# Minibinder variants against a Bacillaceae STAS/SEC14 domain-containing protein

The target is a STAS/SEC14 domain-containing protein from Bacillaceae.

Target sequence: MMVEIANIENSPVVEMKVSDKLTQDDIKEVDNFLENKVGEQESVNILLLMGNWEGMTIKGLLEDFKMVKHMKKMNKAAIVADSTFLKADSKLEDLFPGIRIKYFETDEKDAAKQWLEE

Starting binder sequence: FIFTRAYLKDLIAAGGLSKPRYARKLRRAISDVKEVLAELEDGEAREAAERVIRLVEDYLRRVEA

Computed backbone of the complex, before any changes:
């Protein structure tokens, strides 16, 4: 199972857990879900649970970049990951303005959900 | 877009801890982004891919220096 999507009713929050290698079909499923969610909520906040994943196929990567069209409808993204991930100063956040992104430890999922609902 | 960013940050973090396996994965991921760039039309997606490549390649040069 590469991506698991959970809808949170009456909330802009979409929970996604990623693992293994994401394919084109996985990303298209996310794209479809986000399109429907935006239609219901006007905007979307992402809760990304990072599991043991191995990247994306080429077609999955292509689809992920095409989802940049959703950026204007996304306000916040919370990424739940282990402490190694959190220590990295990658400056990748500078490349994607317009979305507020916060990082949370694996035991801070509830805090992440609370922040996304503010 | 958000998945690519999260995955690349994960690899950068692991590579910064001197784990060569993750450095190889990071180079492969960037090679994949370059392949996708050739298929992206003009616009924000293409620009994002170009900036990701530049930033990660700059990181790799600093680590390998």
């Amino acid at each position: 199972m590469m991506v698991e999507i959970a809808n949170i009713e009456n909330s802009p929050v979409v929970e996604m857990k990623v693992s293994d290698k994401l394919t084109q079909d996985d990303i298209k499923e996310v794209d479809n879900f986000l399109e429907n969610k935006v239609g219901e909520q006007e905007s979307v906040n992402i809760l990304l649970l990072m599991g043991n994943w191995e990247g994306m196929t080429i077609k999955g990567l292509l689809e992920d970049f095409k989802m940049v069209k959703h950026m204007k409808k996304m306000n916040k993204a919370a990424i739940v990951a282990d402490s190694t991930f959190l220590k990295a100063d990658s400056k990748l956040e500078d490349l994607f303005p317009g979305i507020r992104i916060k990082y949370f430890e694996t035991d801070e999922k509830d805090a992440a959900k609370q922040w996304l609902e503010e | 877009f958000i998945f690519t960013r999260a995955y690349l940050k994960d690899l950068i973090a692991a590579g910064g801890l001197s784990k060569p396996r993750y450095a190889r994965k990071l180079r492969r991921a960037i090679s994949d982004v370059k392949e996708v760039l050739a298929e992206l039309e003009d616009g924000e997606a293409r620009e994002a891919a170009e900036r990701v490549i530049r930033l990660v390649e700059d990181y790799l040069r600093r680590v390998e220096a």

All structures here are computed models, and every effect on binding is predicted from them rather than measured.

## Y7R+D10S

Y7R+D10S: no predicted change in binding. In binder helix 1, R7 lies along target W53, E54 and G55 as the tyrosine does, adding a hydrogen bond to the W53 backbone. The shorter S10 keeps target F85 but loses M50. These small differences may offset each other. The starting sequence remains the working design.

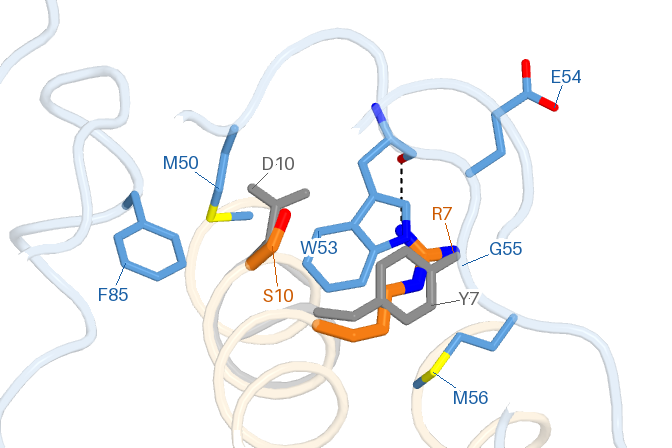
Y7R+D10S near target M50, W53 and F85, with old side chains gray, new ones orange and target residues blue. Each close-up shows one of several predicted models, with close polar atoms joined by dashes; the text counts only contacts that most of the models share.

## F3S+A13I+E39D

F3S+A13I+E39D is predicted to be unfavorable for binding and is dropped. The variant cannot be placed reliably on the target, so its contacts are unknown. In the working design, F3 of helix 1 fills a hydrophobic pocket that includes target V18, L22, I27 and M56. A small, polar serine would leave it largely empty, a plausible cause, though the other changes may contribute.

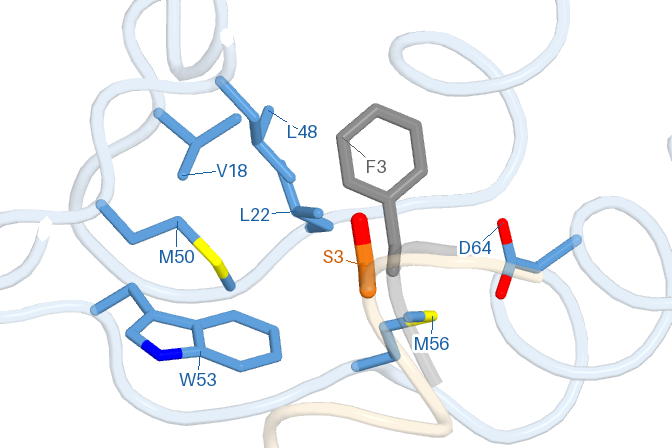
F3S among target V18, L22, W53 and M56.

## K9Q+E44N

In the K9Q+E44N variant, modelled recognition of the target roughly equals that of the working design. Binder K9 touches target F85 and Y103 and hydrogen-bonds to the A88 backbone; Q9 instead bonds to target S90 and rests on L92, apparently a fair exchange. Binder position 44, in helix 3, only grazes target V68 either way. Neither change is kept.

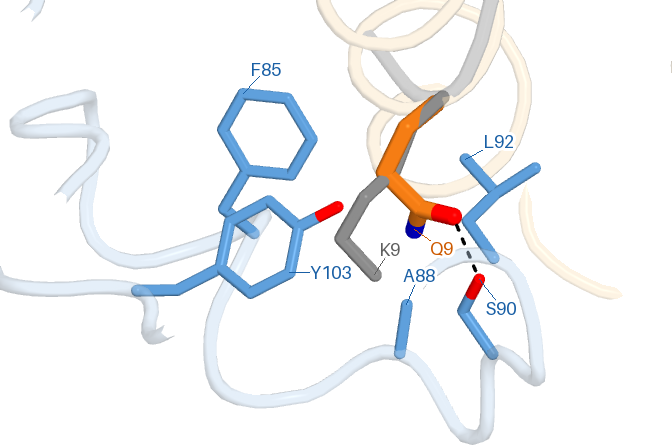
K9Q beside target F85, A88, S90 and L92.

## R5K+V52I

The binder bearing R5K+V52I is expected to stick about as well as the working design, which stays in place. In helix 1, K5 keeps the positive charge and the contacts with target E93, F96 and I101, losing L92 but bonding to the E93 backbone. In helix 3, I52 stays on target F96 and swaps one hydrophobic neighbor, L95, for another, F65.

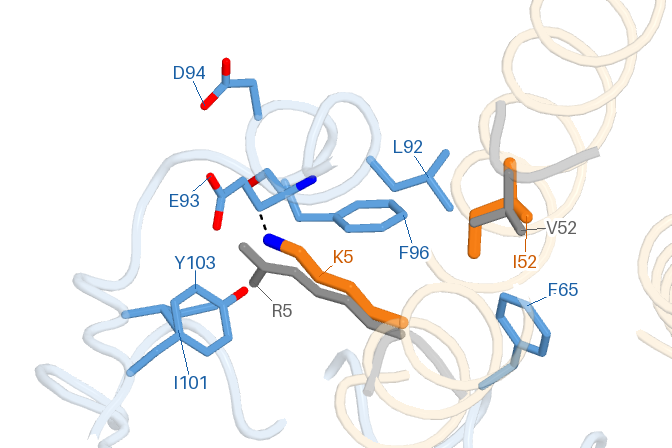
R5K+V52I with target F65, E93, F96 and I101.

## A6I

If the binder is given A6I, it is predicted to bind the target better. Alanine at this helix 1 position reaches only target W53, whereas isoleucine also reaches L48, M50, I79 and F85. The larger branched side chain probably fills hydrophobic space against the target's strands that a methyl group leaves open. A6I joins the working design.

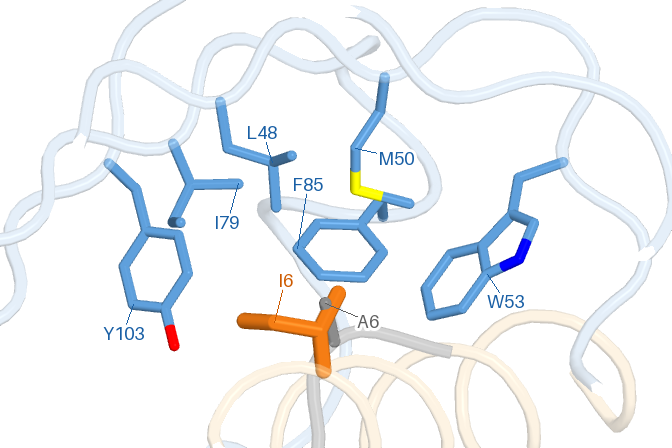
A6I among target L48, M50, W53, I79 and F85.

## R5I+A49F+L55Y

The predicted affinity of R5I+A49F+L55Y comes out far behind the working design's. I5 still touches target F96 but lacks arginine's hydrogen bond to its backbone. In helix 3, F49 puts a ring where alanine already meets target F65, and Y55 leaves target L95 for K91, L92 and a bond to D89. Binder F1 loses target F65, and binder K9 loses its bonds to the target backbone. Crowding may be shifting the interface, but no single change can be blamed. All are dropped.

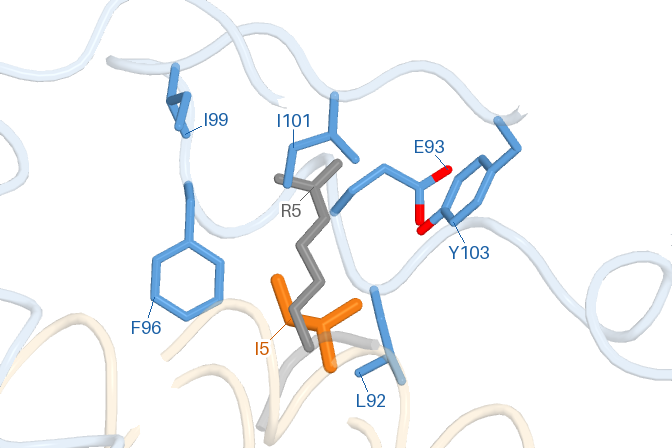
R5I near target L92, F96 and I101.

## R5H

R5H: a worse binder by prediction, so the working design keeps arginine. Histidine gives up the hydrogen bond to the target F96 backbone, forms one to Y103 and adds contacts with L92 and E93. Elsewhere, binder K9 and Y59 lose their bonds to target S90 and D89, respectively, which may outweigh the gains in this background.

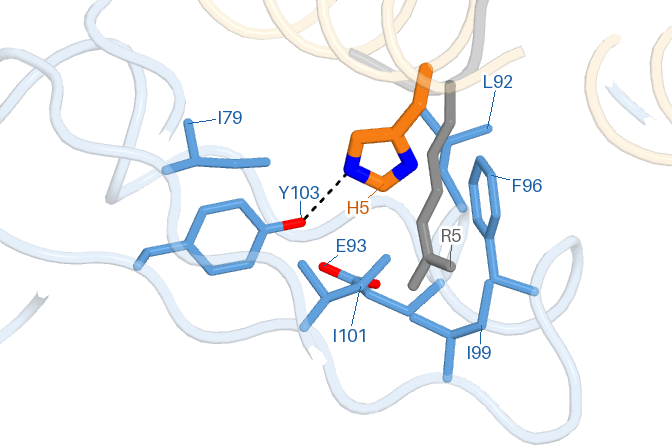
R5H beside target L92, E93, F96 and Y103.

## F1M+V36A

F1M+V36A is computed to be about neutral for binding. At the binder's N-terminus, methionine covers the same hydrophobic patch as phenylalanine, target F65, V68, M71 and F96, although the backbone-to-backbone bond with D64 is absent. In helix 2, the smaller A36 retains target L62 and releases I58 and L61. The working design is unchanged.

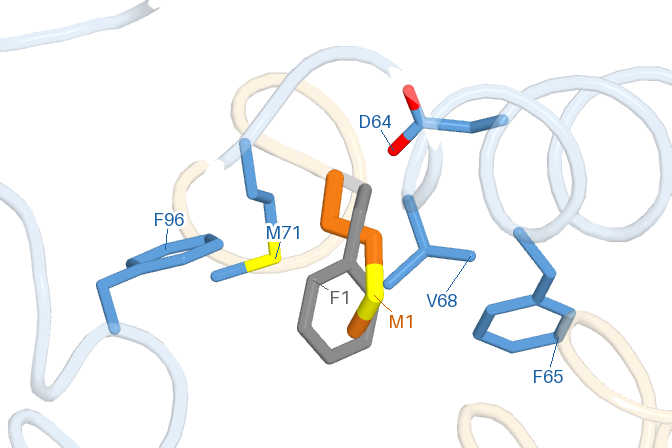
F1M against target D64, F65, V68, M71 and F96.

## F1M+R5H

In the F1M+R5H variant, predicted recognition is about level with the working design, and the pair is not adopted. M1 preserves phenylalanine's contacts, including the backbone bonds to target D64. H5 again bonds to target Y103 in place of the F96 backbone. Since R5H alone does worse, methionine seems to offset its cost, though the contacts do not show how.

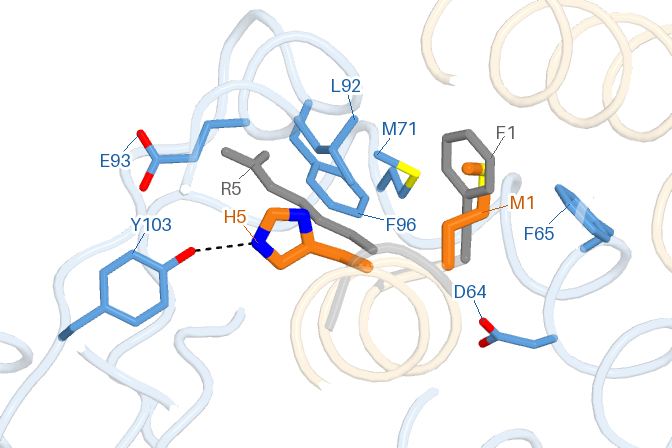
F1M+R5H with target D64, F65, F96 and Y103.

## F1M+V36A+Y59E

The binder bearing F1M+V36A+Y59E is predicted to stick better than the working design. M1 holds the same patch as F1, and A36 again touches only target L62. In helix 3, Y59 contacts target L92 and hydrogen-bonds to D89; E59 instead forms a salt bridge with target K91. Because F1M+V36A alone is neutral, Y59E makes the difference here, plausibly through that charge pairing. All three changes carry forward.

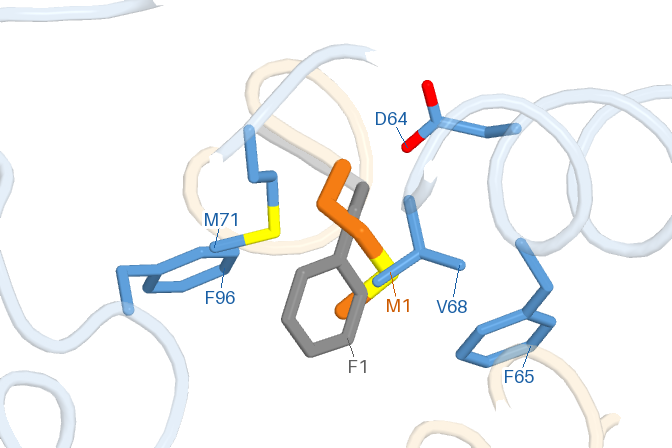
F1M beside target D64, F65, V68 and M71.

## M1F+R5H

Given M1F+R5H, the binder is expected to bind worse, and both changes are set aside. The restored phenylalanine sits differently, leaving target F65 and V68 for M67, M74 and I99 while keeping M71 and F96. H5 has the same target partners as R5: L92, F96, I101 and Y103. That points tentatively to binder position 1, though this design does not separate the changes.

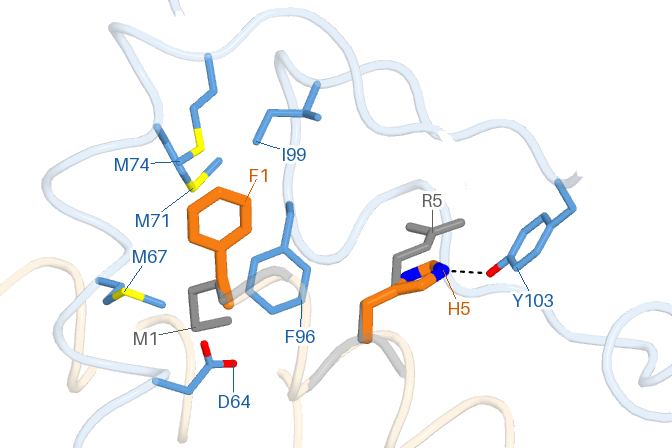
M1F+R5H among target M67, M71, M74, F96 and Y103.

## R5H+I12F

Set against the working design, the modelled affinity of R5H+I12F comes out ahead. H5 reproduces arginine's contacts, including the hydrogen bond to target Y103. Further along helix 1, F12 rests on target L92, which isoleucine only brushes. The added hydrophobic contact is a reasonable explanation, but I12F is not tested alone. Both changes enter the working design.

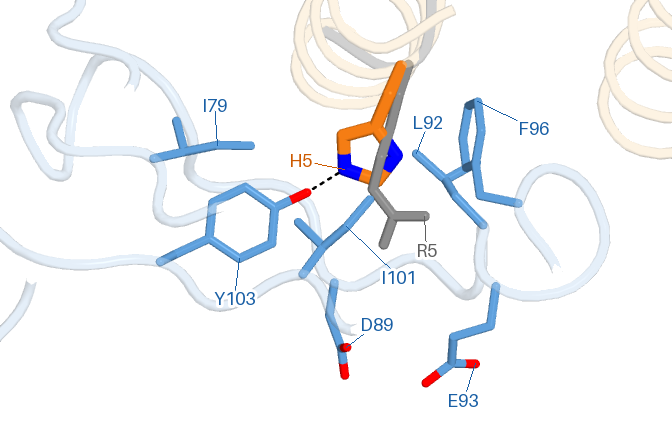
R5H near target L92, F96, I101 and Y103.

## A36S

A36S: a weaker predicted binder. Serine keeps alanine's contact with target L62, adds F65 and hydrogen-bonds to the I58 backbone, so lost contacts do not explain the result. Burying a hydroxyl against this nonpolar target helix may cost more in desolvation than the bond returns. Alanine stays.

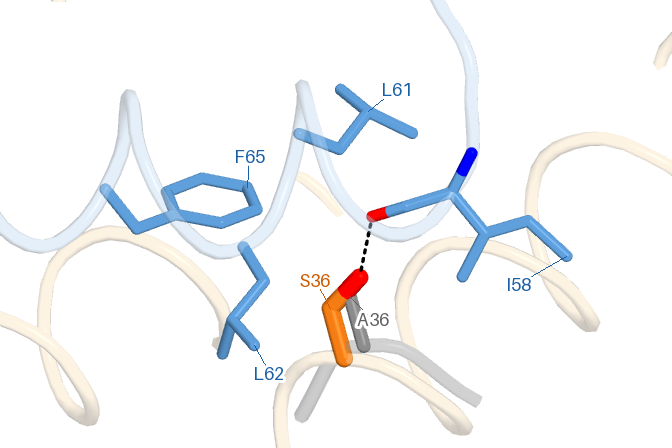
A36S facing target I58, L61, L62 and F65.

## A45W

A45W is predicted to be strongly unfavorable for binding and is discarded. Alanine in helix 3 sits against target F65, and tryptophan extends to K66 and V68 as well. Further along that helix, binder L55 loses target L95 while binder R51 bonds to its backbone. The bulky ring probably wedges the helix out of its close fit.

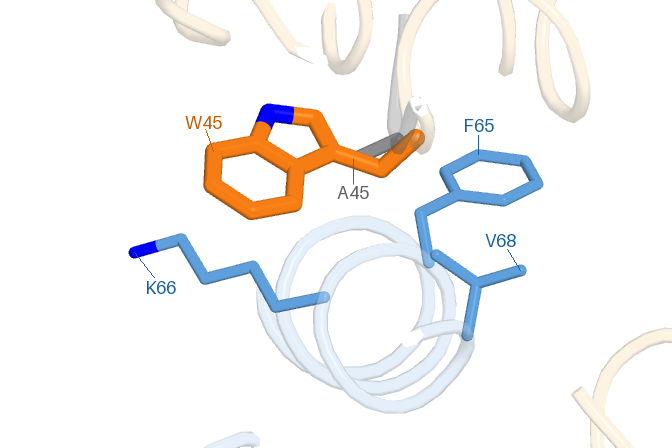
A45W against target F65, K66 and V68.

## E44D

In the E44D variant, computed recognition about matches the working design, which keeps glutamate. Aspartate has the same charge but a shorter reach, and hardly meets target V68, on which E44 rests. That contact appears to contribute little.

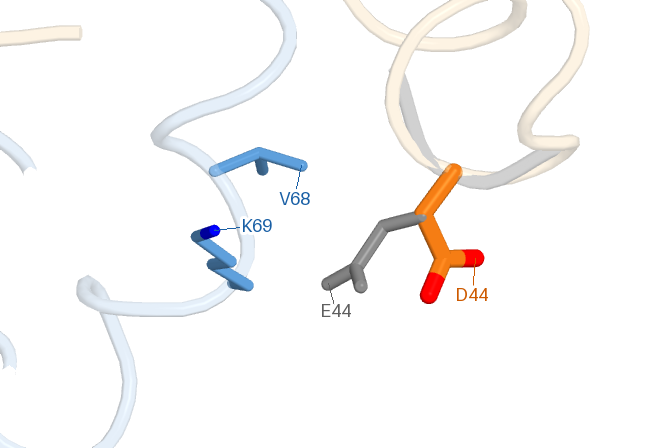
E44D near target V68 and K69.

## M1F

The binder bearing M1F is predicted to stick less well than the working design. Phenylalanine touches target F65, V68, M71 and F96 just as methionine does, and adds a backbone-to-backbone bond with D64, while binder F3 loses target M67. The contacts offer no clear cause. Methionine's flexibility may suit this background, although the earlier F1M+V36A pair shows no advantage. M1 stays.

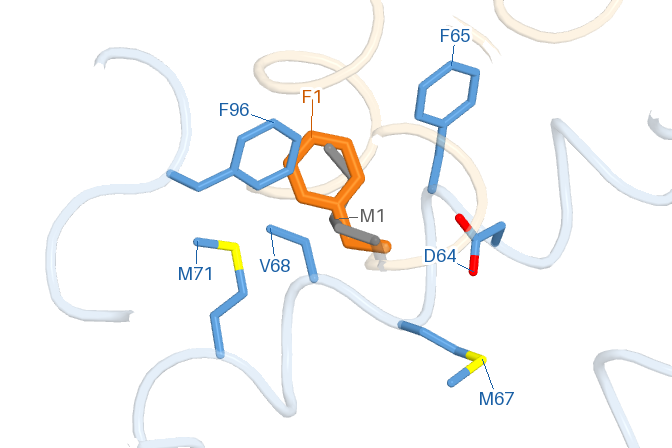
M1F with target D64, F65, M67, M71 and F96.

## F12G+A13V+A36R

With F12G+A13V+A36R, the binder is expected to bind worse, so the set is dropped. G12 gives up the ring's contact with target L92, and glycine may also loosen helix 1. V13 reaches target F85 and A88, where alanine has no consistent partner. R36 adds target I58 to L62 but brings a charge to a nonpolar surface. The separate effects are unresolved.

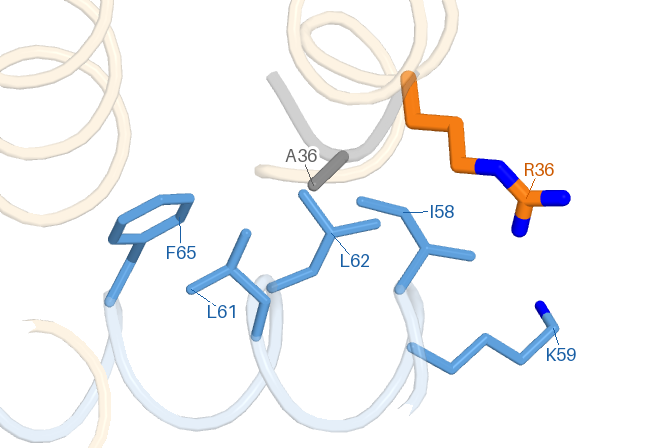
A36R beside target I58, K59 and L62.

## F3V+Y7I

The predicted affinity of F3V+Y7I falls far behind the working design's, and neither change is kept. V3 retains only target L22 and M56, losing M16, V18, I27, V30, M67 and the hydrogen bond to D64. I7 stays on target M56 and trades L61 for W53. An underfilled pocket is the likeliest cause, consistent with the design containing F3S, though neither isolates binder position 3.

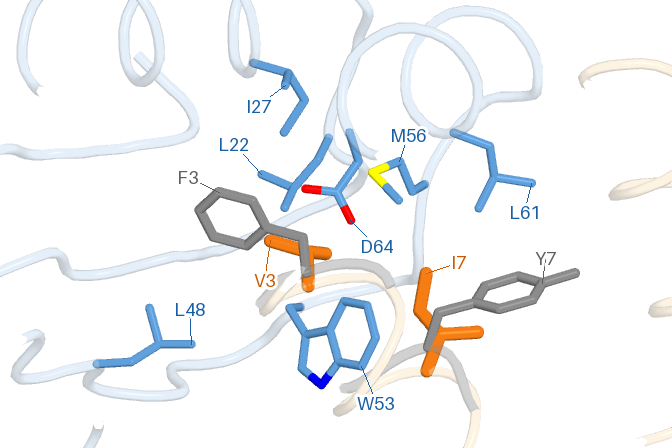
F3V+Y7I among target L22, I27, W53, M56 and D64.

## A6I+F1M+V36A+Y59E+R5H+I12F

The best design overall is the one reached with R5H+I12F. It is predicted to bind far better than the start, and its interface is modelled with confidence.

Final binder sequence: MIFTHIYLKDLFAAGGLSKPRYARKLRRAISDVKEALAELEDGEAREAAERVIRLVEDELRRVEA

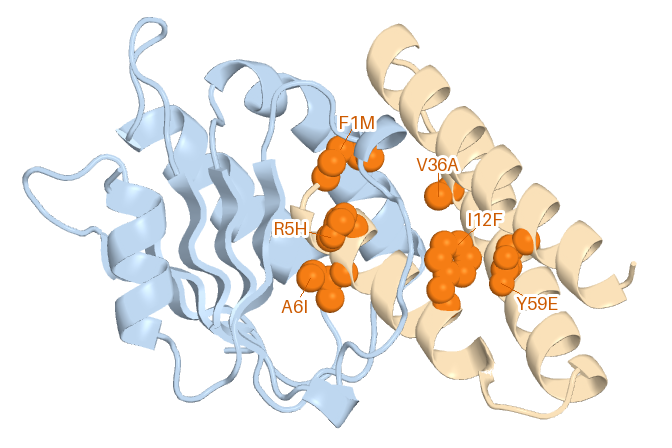
The final complex, with the target pale blue, the binder pale orange and side chains that differ from the start as orange spheres.

The predictions favor a binder anchored by hydrophobic side chains at the start of helix 1. Position 3 suits a large one, phenylalanine, in the pocket around target V18, L22, I27 and M56; designs with serine or valine there fare poorly. Position 6 prefers isoleucine to alanine, reaching target L48, M50 and I79. Methionine is preferred at position 1 in the final background, and binder M1, F3 and T4 all hydrogen-bond to target D64.

Binder position 5 depends on context: arginine serves, while histidine does worse in designs with F1 and is accommodated in those with M1. Phenylalanine at position 12, against target L92, is favored together with H5. Glutamate is favored at binder position 59, although its salt bridge to target K91 is not among the final model's contacts.

Where binder helices 2 and 3 meet target L62 and F65, the predictions favor small nonpolar side chains: alanine or valine at position 36 and alanine at 45. Position 44 appears tolerant. They argue against a polar residue at 36, tryptophan at 45 and, less certainly, a large ring at 49, even where the new side chain touches more of the target.